The target was the putative basic proline-rich protein from Microthrix.

Target sequence: MAELNVLAARVDLRVGAAGSLKAKRAALRPLLDRLANRKELSVAEIDHQDSWQLACLGLAVVATTPGRCQELMDSAERMVWSRPEIEVLGFTTWWLETD

Starting nanobody (VHH), numbered sequentially along the chain: DVQLQASGGGSVQAGGSLRLSCVASQNIFGSHATGWYRQVPGSQRERVALIGRSFIEYAGSVEGRFTISRDNAKNSIYLQMNNLKPEDSAVYYCRAVDGRSYWGQGTQVTVSS

The predicted pose of the binder on its target:
Amino acid sequence: MAELNVLAARVDLRVGAAGSLKAKRAALRPLLDRLANRKELSVAEIDHQDSWQLACLGLAVVATTPGRCQELMDSAERMVWSRPEIEVLGFTTWWLETD
Amino acid sequence: DVQLQASGGGSVQAGGSLRLSCVASQNIFGSHATGWYRQVPGSQRERVALIGRSFIEYAGSVEGRFTISRDNAKNSIYLQMNNLKPEDSAVYYCRAVDGRSYWGQGTQVTVSS
């Protein structure tokens, strides 16, 4: 029986010198767009929508093997770290249990 | 709590080499991106090198001269610094991230012209 492999992440971010919600959203948009363009990756802003500087992203990947899930998540992490205007405060992953 | 201890700094002449080490009290370096930062007094810390599970990135000013590596069995990351220049003089800090961010206490690197 094929197993469902889902790896999830919570990513806590600070957008540097943002002085408004509009400035924060403009700094985050390129990252969110790049993540959302990955067909095997789901991304959402899951907290701090009203904060000028803080953001929290939820990520999930699904694949046919655990190794592929990890590769997809590693690629997402690289994208997150590649944005100089965004500080990574925390990055937590876990496997979702499937019955 | 995770503690990080950086070591291996010192004084060297320009063109010389140093190897920095950072030891964690727990297995933390293998999960997410981790790396080395440096700070000159009066300035903000700058990222020098980053190592993730499947990628490595360097600041442009050190690329080709510095090499980051990781030994998960020893809960350690390293920074091999070759062809050092006076502008590399700084306090070097290691950093790890999981559900939160952890910093080492720093180790001084001084490069004489």

All structures and outcomes below came from computational predictions, and none was measured.

## Trial 1: A33G and L50I

The binder's Ala33 in CDR1 and Leu50 in CDR2 both rested against target Trp81, and the Ala33 backbone hydrogen-bonded to target Glu77. Together, A33G and L50I improved predicted affinity and were carried forward.

Gly33 kept the backbone bond but left Trp81, which Ile50 still touched. Binder Arg47 gained a hydrogen bond to the target's Ile86 backbone, Ser54 bonded to target Asp74, and Phe55 met target Glu77. The pair may have let neighboring residues settle closer.

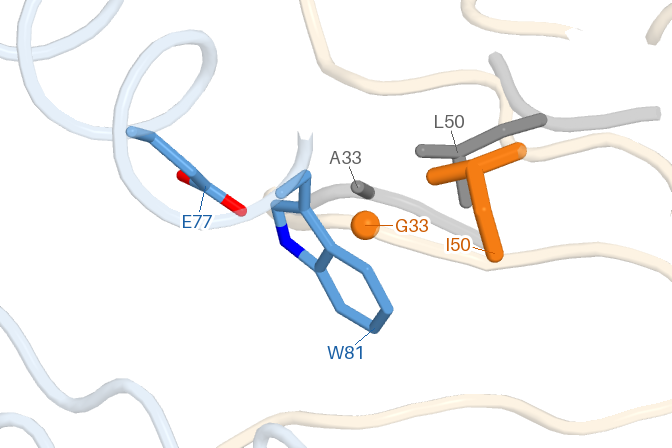
A33G and L50I beside target Glu77 and Trp81, with old side chains gray, new ones orange and target residues blue. Each close-up shows one of several predicted models, with close polar atoms joined by dashes; the text follows the consensus of the predictions, so the two can differ.

## Trial 2: H32N and R95K

His32 in CDR1 touched target Glu77, Phe91 and Thr93, hydrogen-bonding to Glu77 and the Phe91 backbone. Arg95 in CDR3 formed a salt bridge with target Glu87 and bonded to the target's Val88 backbone. With H32N and R95K, the complex was predicted to be far less stable.

No reliable binding arrangement emerged. Preserving polarity and charge was apparently insufficient, though either change could have been responsible.

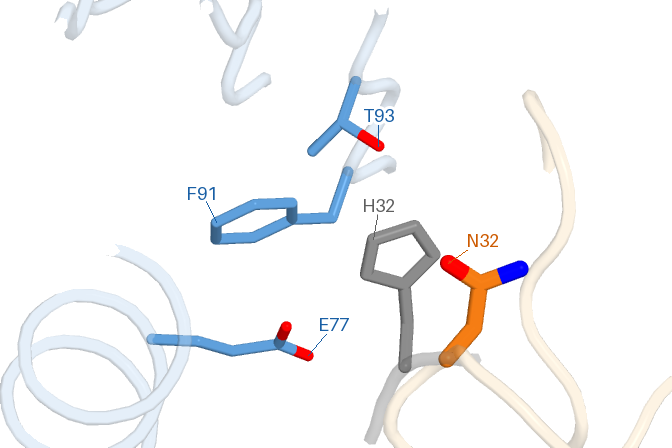
H32N laid onto the earlier design's pose, with target Glu77, Phe91 and Thr93.

## Trial 3: V97Y and D98E

In CDR3, Val97 lay against target Trp81 and Gly90, while Asp98 paired backbone to backbone with target Phe91. Predicted affinity after V97Y and D98E stood far below that of the best design so far.

The binder could not be placed with confidence. A bulky tyrosine might have crowded the space that valine occupied, but the trial did not separate the changes.

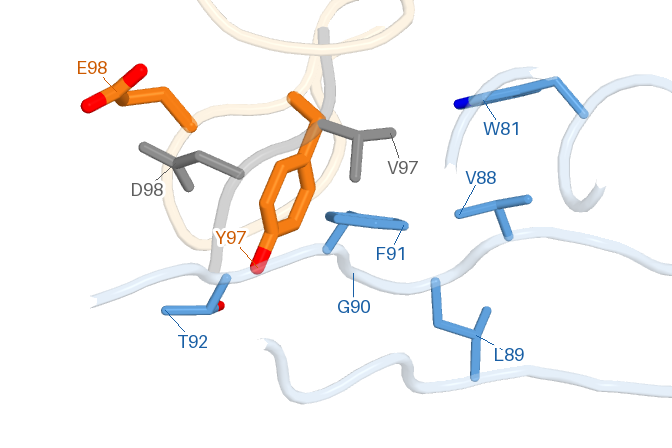
V97Y and D98E with target Trp81 and the stretch from Val88 to Thr92.

## Trial 4: E57F and V97F

Glu57 in CDR2 formed a salt bridge with target Arg78, and Val97 touched target Trp81 and Gly90. As far as predicted binding went, E57F with V97F was detrimental.

Phe57 met target Ser82, while Phe97 left Trp81 and spread along the target strand from Val88 to Phe91. The binder lost its Arg95 salt bridge and its Asp98 backbone bond, suggesting that broader packing came at the expense of well-aligned polar contacts.

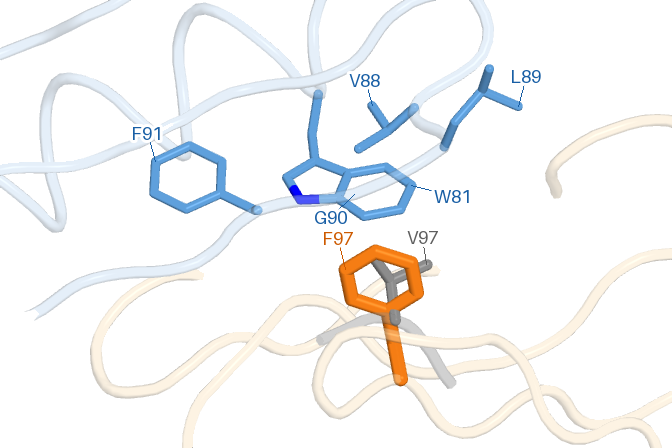
V97F with target Trp81, Val88, Leu89, Gly90 and Phe91.

## Trial 5: H32N

Here H32N alone replaced the histidine linking target Glu77 to the target's Phe91 backbone. The change sharply weakened predicted affinity.

Again the binder found no dependable position, so H32N was damaging even without R95K. Asparagine can form hydrogen bonds, but it probably lacked the reach and ring surface to span the target's helix and strand.

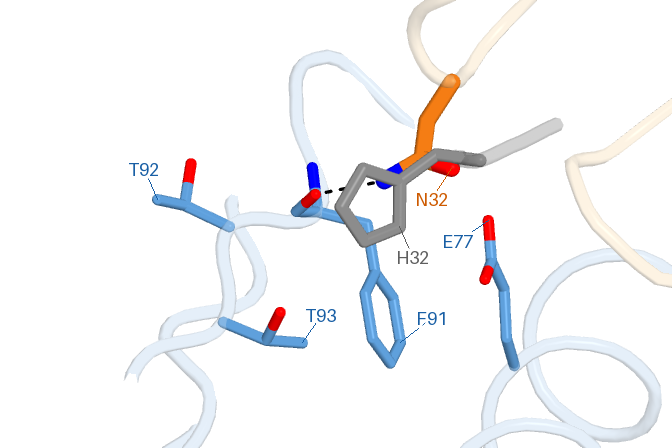
H32N with target Glu77, Phe91, Thr92 and Thr93.

## Trial 6: D98L and S101G

In CDR3, Asp98 and Ser101 hydrogen-bonded to the target backbone at Phe91 and Leu89, respectively. Once the binder acquired D98L and S101G, the modelled complex was less stable.

Gly101 bonded to Leu89 through its backbone, but Leu98 only grazed Phe91. Binder Val97 gained contact with Phe91, while His32 lost target Thr93. The missing bond at position 98 may have mattered, since side chains influence loop shape and thus backbone pairing.

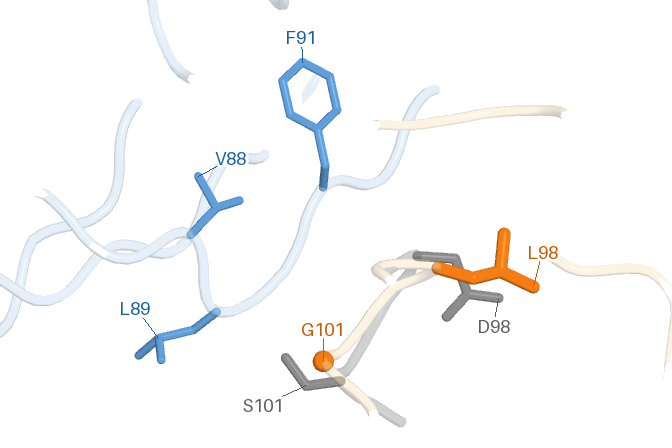
D98L and S101G with target Val88, Leu89 and Phe91.

## Trial 7: E57Y

E57Y replaced the CDR2 glutamate that paired with target Arg78. Computed affinity afterward stood above that of the best design so far, and the change was kept.

Tyr57 gave up the salt bridge and leaned on target Ser82. Salt bridges compete with solvation by water, so ring packing may have been worth more here. Phe57 had made the same contact in trial 4, hinting that V97F was the liability there, although tyrosine's hydroxyl could also have mattered.

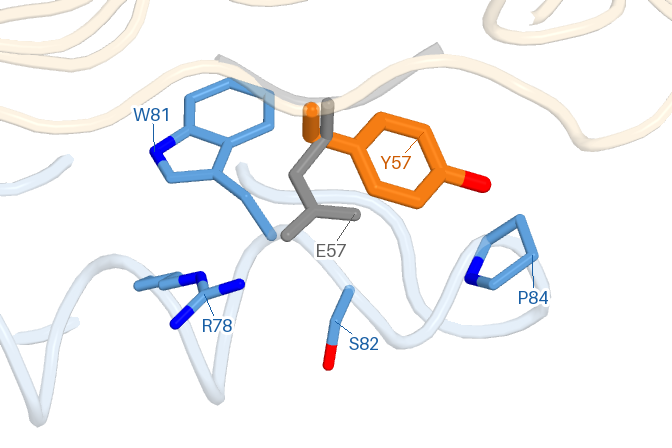
E57Y with target Arg78, Trp81, Ser82 and Pro84.

## Trial 8: G33S and F55L

The binder's Gly33 backbone bonded to target Glu77, and Phe55 in CDR2 covered Glu77, Arg78 and Trp81 on the target helix. For predicted binding, G33S with F55L was highly detrimental.

No trustworthy complex was obtained. Leucine may have been a poor substitute for the broad aromatic face, or serine may have disturbed the close approach of CDR1.

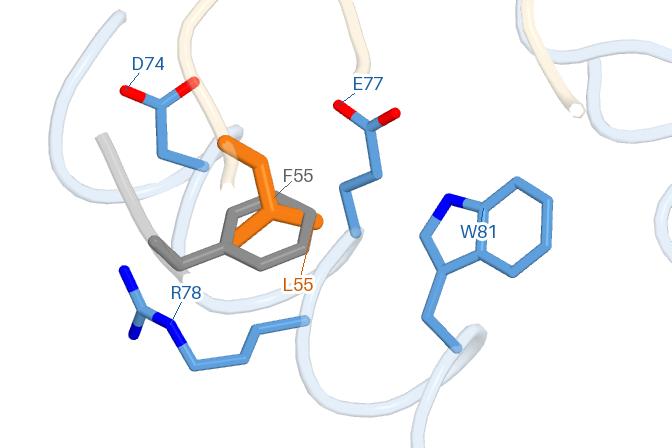
F55L with target Asp74, Glu77, Arg78 and Trp81.

## Trial 9: S54Y and G99T

Ser54 in CDR2 hydrogen-bonded to target Asp74, while Gly99 in CDR3 only brushed target Gly90, Phe91 and Thr92. Combining S54Y and G99T weakened predicted affinity.

Tyr54 lay against Asp74 and bonded to it through the backbone, and Thr99 touched Thr92. Binder Phe55 also reached Asp74, but Arg53 stopped packing there. The rearrangement may have fitted less well, though the contacts gave no clear explanation.

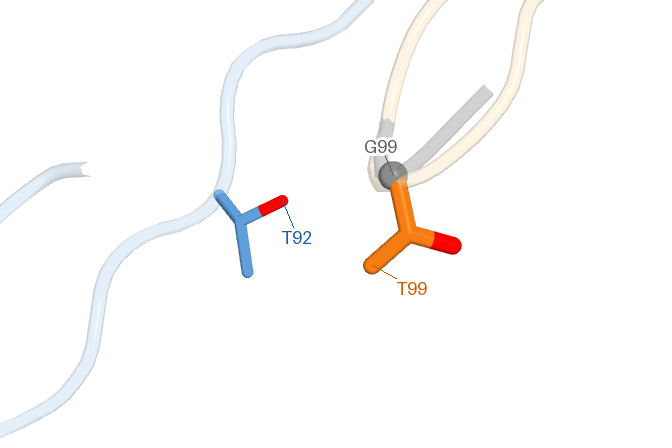
G99T with target Thr92.

## Trial 10: G33R and R100K

Binder Gly33 held target Glu77 through its backbone, and Arg100 in CDR3 skimmed target Leu89. With G33R and R100K, the complex was expected to be less stable.

Lys100 made no lasting contact. Arg33 formed a salt bridge with Glu77, touched target Trp81 and bonded to the target's Phe91 backbone. Meanwhile, binder His32 lost its hydrogen bonds to Glu77 and Phe91. Arginine seemed to have taken over partners that histidine served better.

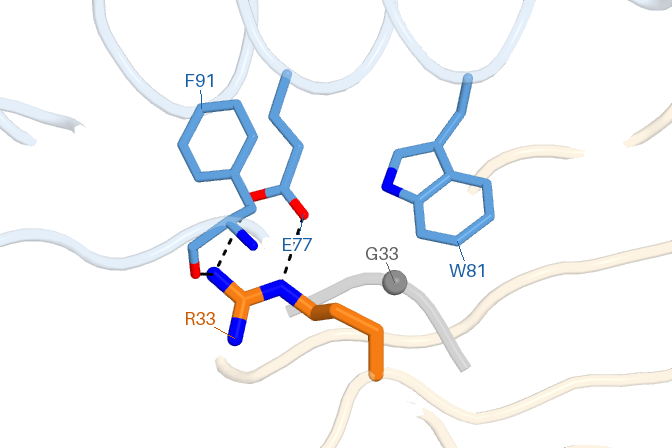
G33R with target Glu77, Trp81 and Phe91.

## Trial 11: H32W and D98I

Binder His32 bridged target Glu77 and Phe91 and touched target Thr93, while Asp98 paired with the Phe91 backbone. Modelled affinity after H32W and D98I fell far below that of the best design so far.

The binder's placement was too uncertain to interpret. Both changes involved partners of Phe91, so attachment to that strand may have suffered.

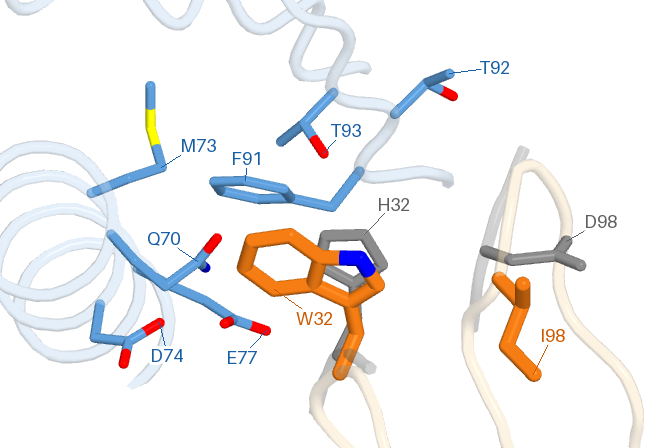
H32W and D98I with target residues including Asp74, Glu77, Phe91 and Thr93.

## Trial 12: T34S and S101E

Thr34 in CDR1 had no persistent target contact, and Ser101 in CDR3 paired backbone to backbone with target Leu89. In terms of predicted binding, T34S with S101E was beneficial, and both were carried forward.

Ser34 stayed out of contact and Glu101 kept the backbone bond. The gains appeared in the binder's framework, where Tyr37 touched and hydrogen-bonded to target Glu87, and Arg47 formed a salt bridge with it. A subtle shift in the binder's seating was plausible, but neither change could be credited alone.

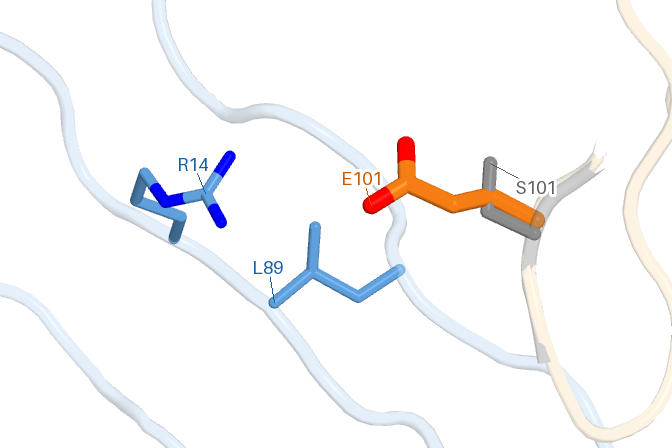
S101E with target Arg14 and Leu89.

## Trial 13: I50V and D98F

Binder Ile50 rested on target Trp81, and Asp98 bonded to the target's Phe91 backbone. Together, I50V and D98F lowered predicted affinity.

Val50 still touched Trp81, and Val97 gained target Val88 and Phe91, but Phe98 had no consistent contact. As in trial 6, a hydrophobic residue at position 98 coincided with a lost backbone bond. The smaller Val50 may also have covered Trp81 less fully.

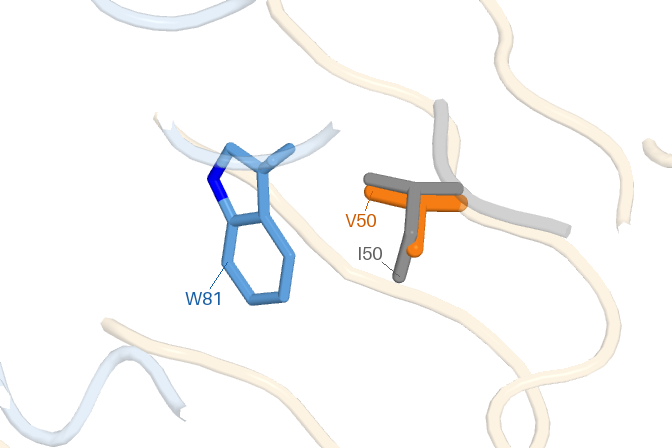
I50V with target Trp81.

## Trial 14: S31A and D98E

Ser31 in CDR1 scarcely reached target Glu77, while Asp98 shared a backbone bond with target Phe91. With S31A and D98E, the complex was predicted to be about as stable as before, and the pair was not kept.

Both contacts persisted. Glutamate apparently preserved the loop shape that aspartate supported, which pointed toward V97Y as the likelier problem in trial 3.

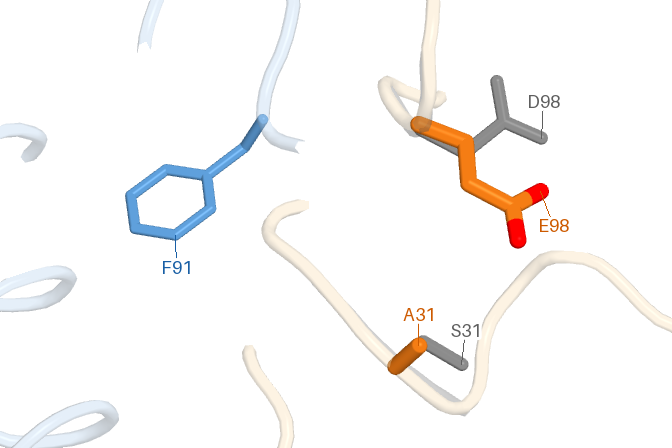
S31A and D98E with target Phe91.

## Trial 15: S31L

S31L replaced the same CDR1 serine, with its faint contact to target Glu77. Predicted affinity afterward stood below that of the best design so far.

Leu31 found no regular partner on the target. The contacts did not explain the decline, though the larger side chain might have perturbed the loop carrying His32.

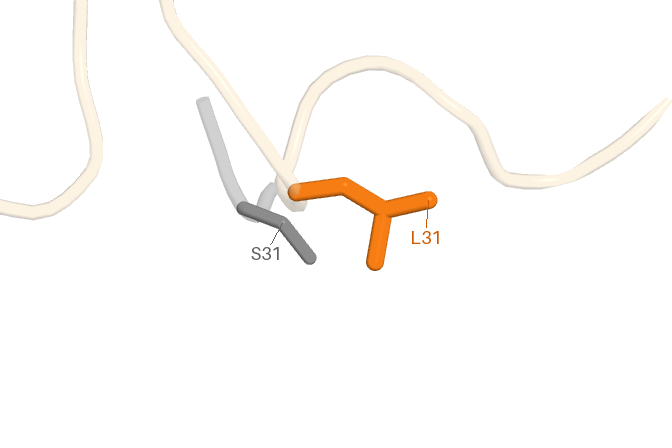
S31L with the old binder laid onto the new pose and no target residue near enough to draw.

## Trial 16: H32W and R100H

Binder His32 hydrogen-bonded to target Glu77 and the target's Phe91 backbone, while Arg100 grazed target Leu89 and Gly90. As far as modelled binding went, H32W with R100H was strongly detrimental.

His100 remained peripheral. Trp32 touched target Glu77, Phe91 and Thr93 and kept the bond to Phe91, but lost the one to Glu77. Tryptophan has one ring nitrogen to histidine's two, so it probably could not satisfy both partners.

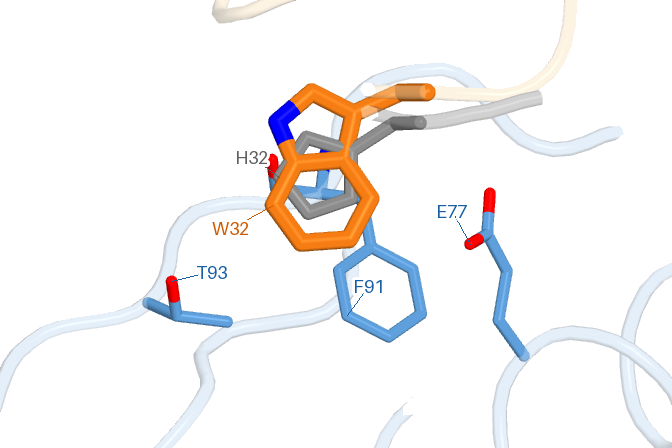
H32W with target Glu77, Phe91 and Thr93.

## Trial 17: I50F and V97M

Binder Ile50 and Val97 both pressed against target Trp81, with Val97 also touching target Gly90. Together, I50F and V97M greatly weakened predicted affinity.

No convincing bound structure emerged. Enlarging both side chains may have overfilled the space around Trp81, although their separate effects remained unknown.

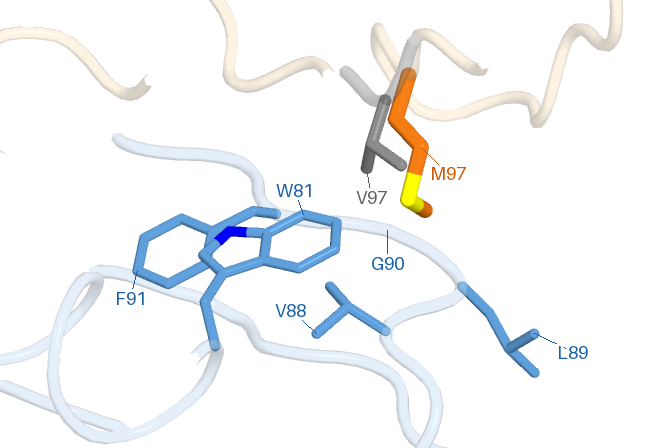
V97M laid onto the earlier design's pose, with target Trp81 and Val88 through Phe91.

## What the predictions favored

The best design came from trial 12 and carried A33G, T34S, L50I, E57Y and S101E. Its predicted binding was far better than that of the starting design, and its interface was modelled with confidence.

Final sequence: DVQLQASGGGSVQAGGSLRLSCVASQNIFGSHGSGWYRQVPGSQRERVAIIGRSFIYYAGSVEGRFTISRDNAKNSIYLQMNNLKPEDSAVYYCRAVDGREYWGQGTQVTVSS

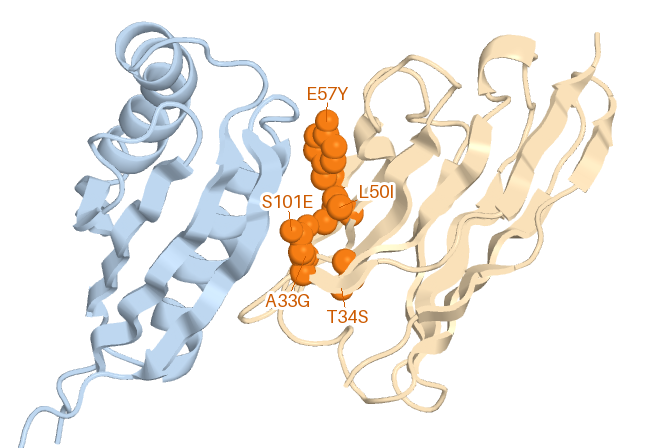
The final complex, with the target pale blue, the binder pale orange and side chains that differ from the start as orange spheres.

The predictions favored a binder that gripped both the target's helix and its neighboring strand. The clearest preference was for histidine at binder position 32, linking target Glu77 to the Phe91 backbone. Around target Trp81, the best design used compact, branched Ile50 and Val97 and aromatic Phe55, with a small Gly33 nearby. At binder position 57, tyrosine against target Ser82 outperformed glutamate paired with target Arg78.

Polar contacts completed the interface. Binder Arg53 and Ser54 held target Asp74, while Tyr37, Arg47 and Arg95 surrounded target Glu87. Binder positions 98 and 101 paired with the strand's backbone, and only acidic residues among those tried at 98 retained that bond.

The predictions argued against replacing His32 or competing for its partners, and against leucine at binder position 31. They also disfavored designs with a larger residue at 97 or a hydrophobic one at 98, although those changes were only tested alongside others. Added contacts generally did not pay when existing hydrogen bonds to target Glu77 or Phe91 were lost.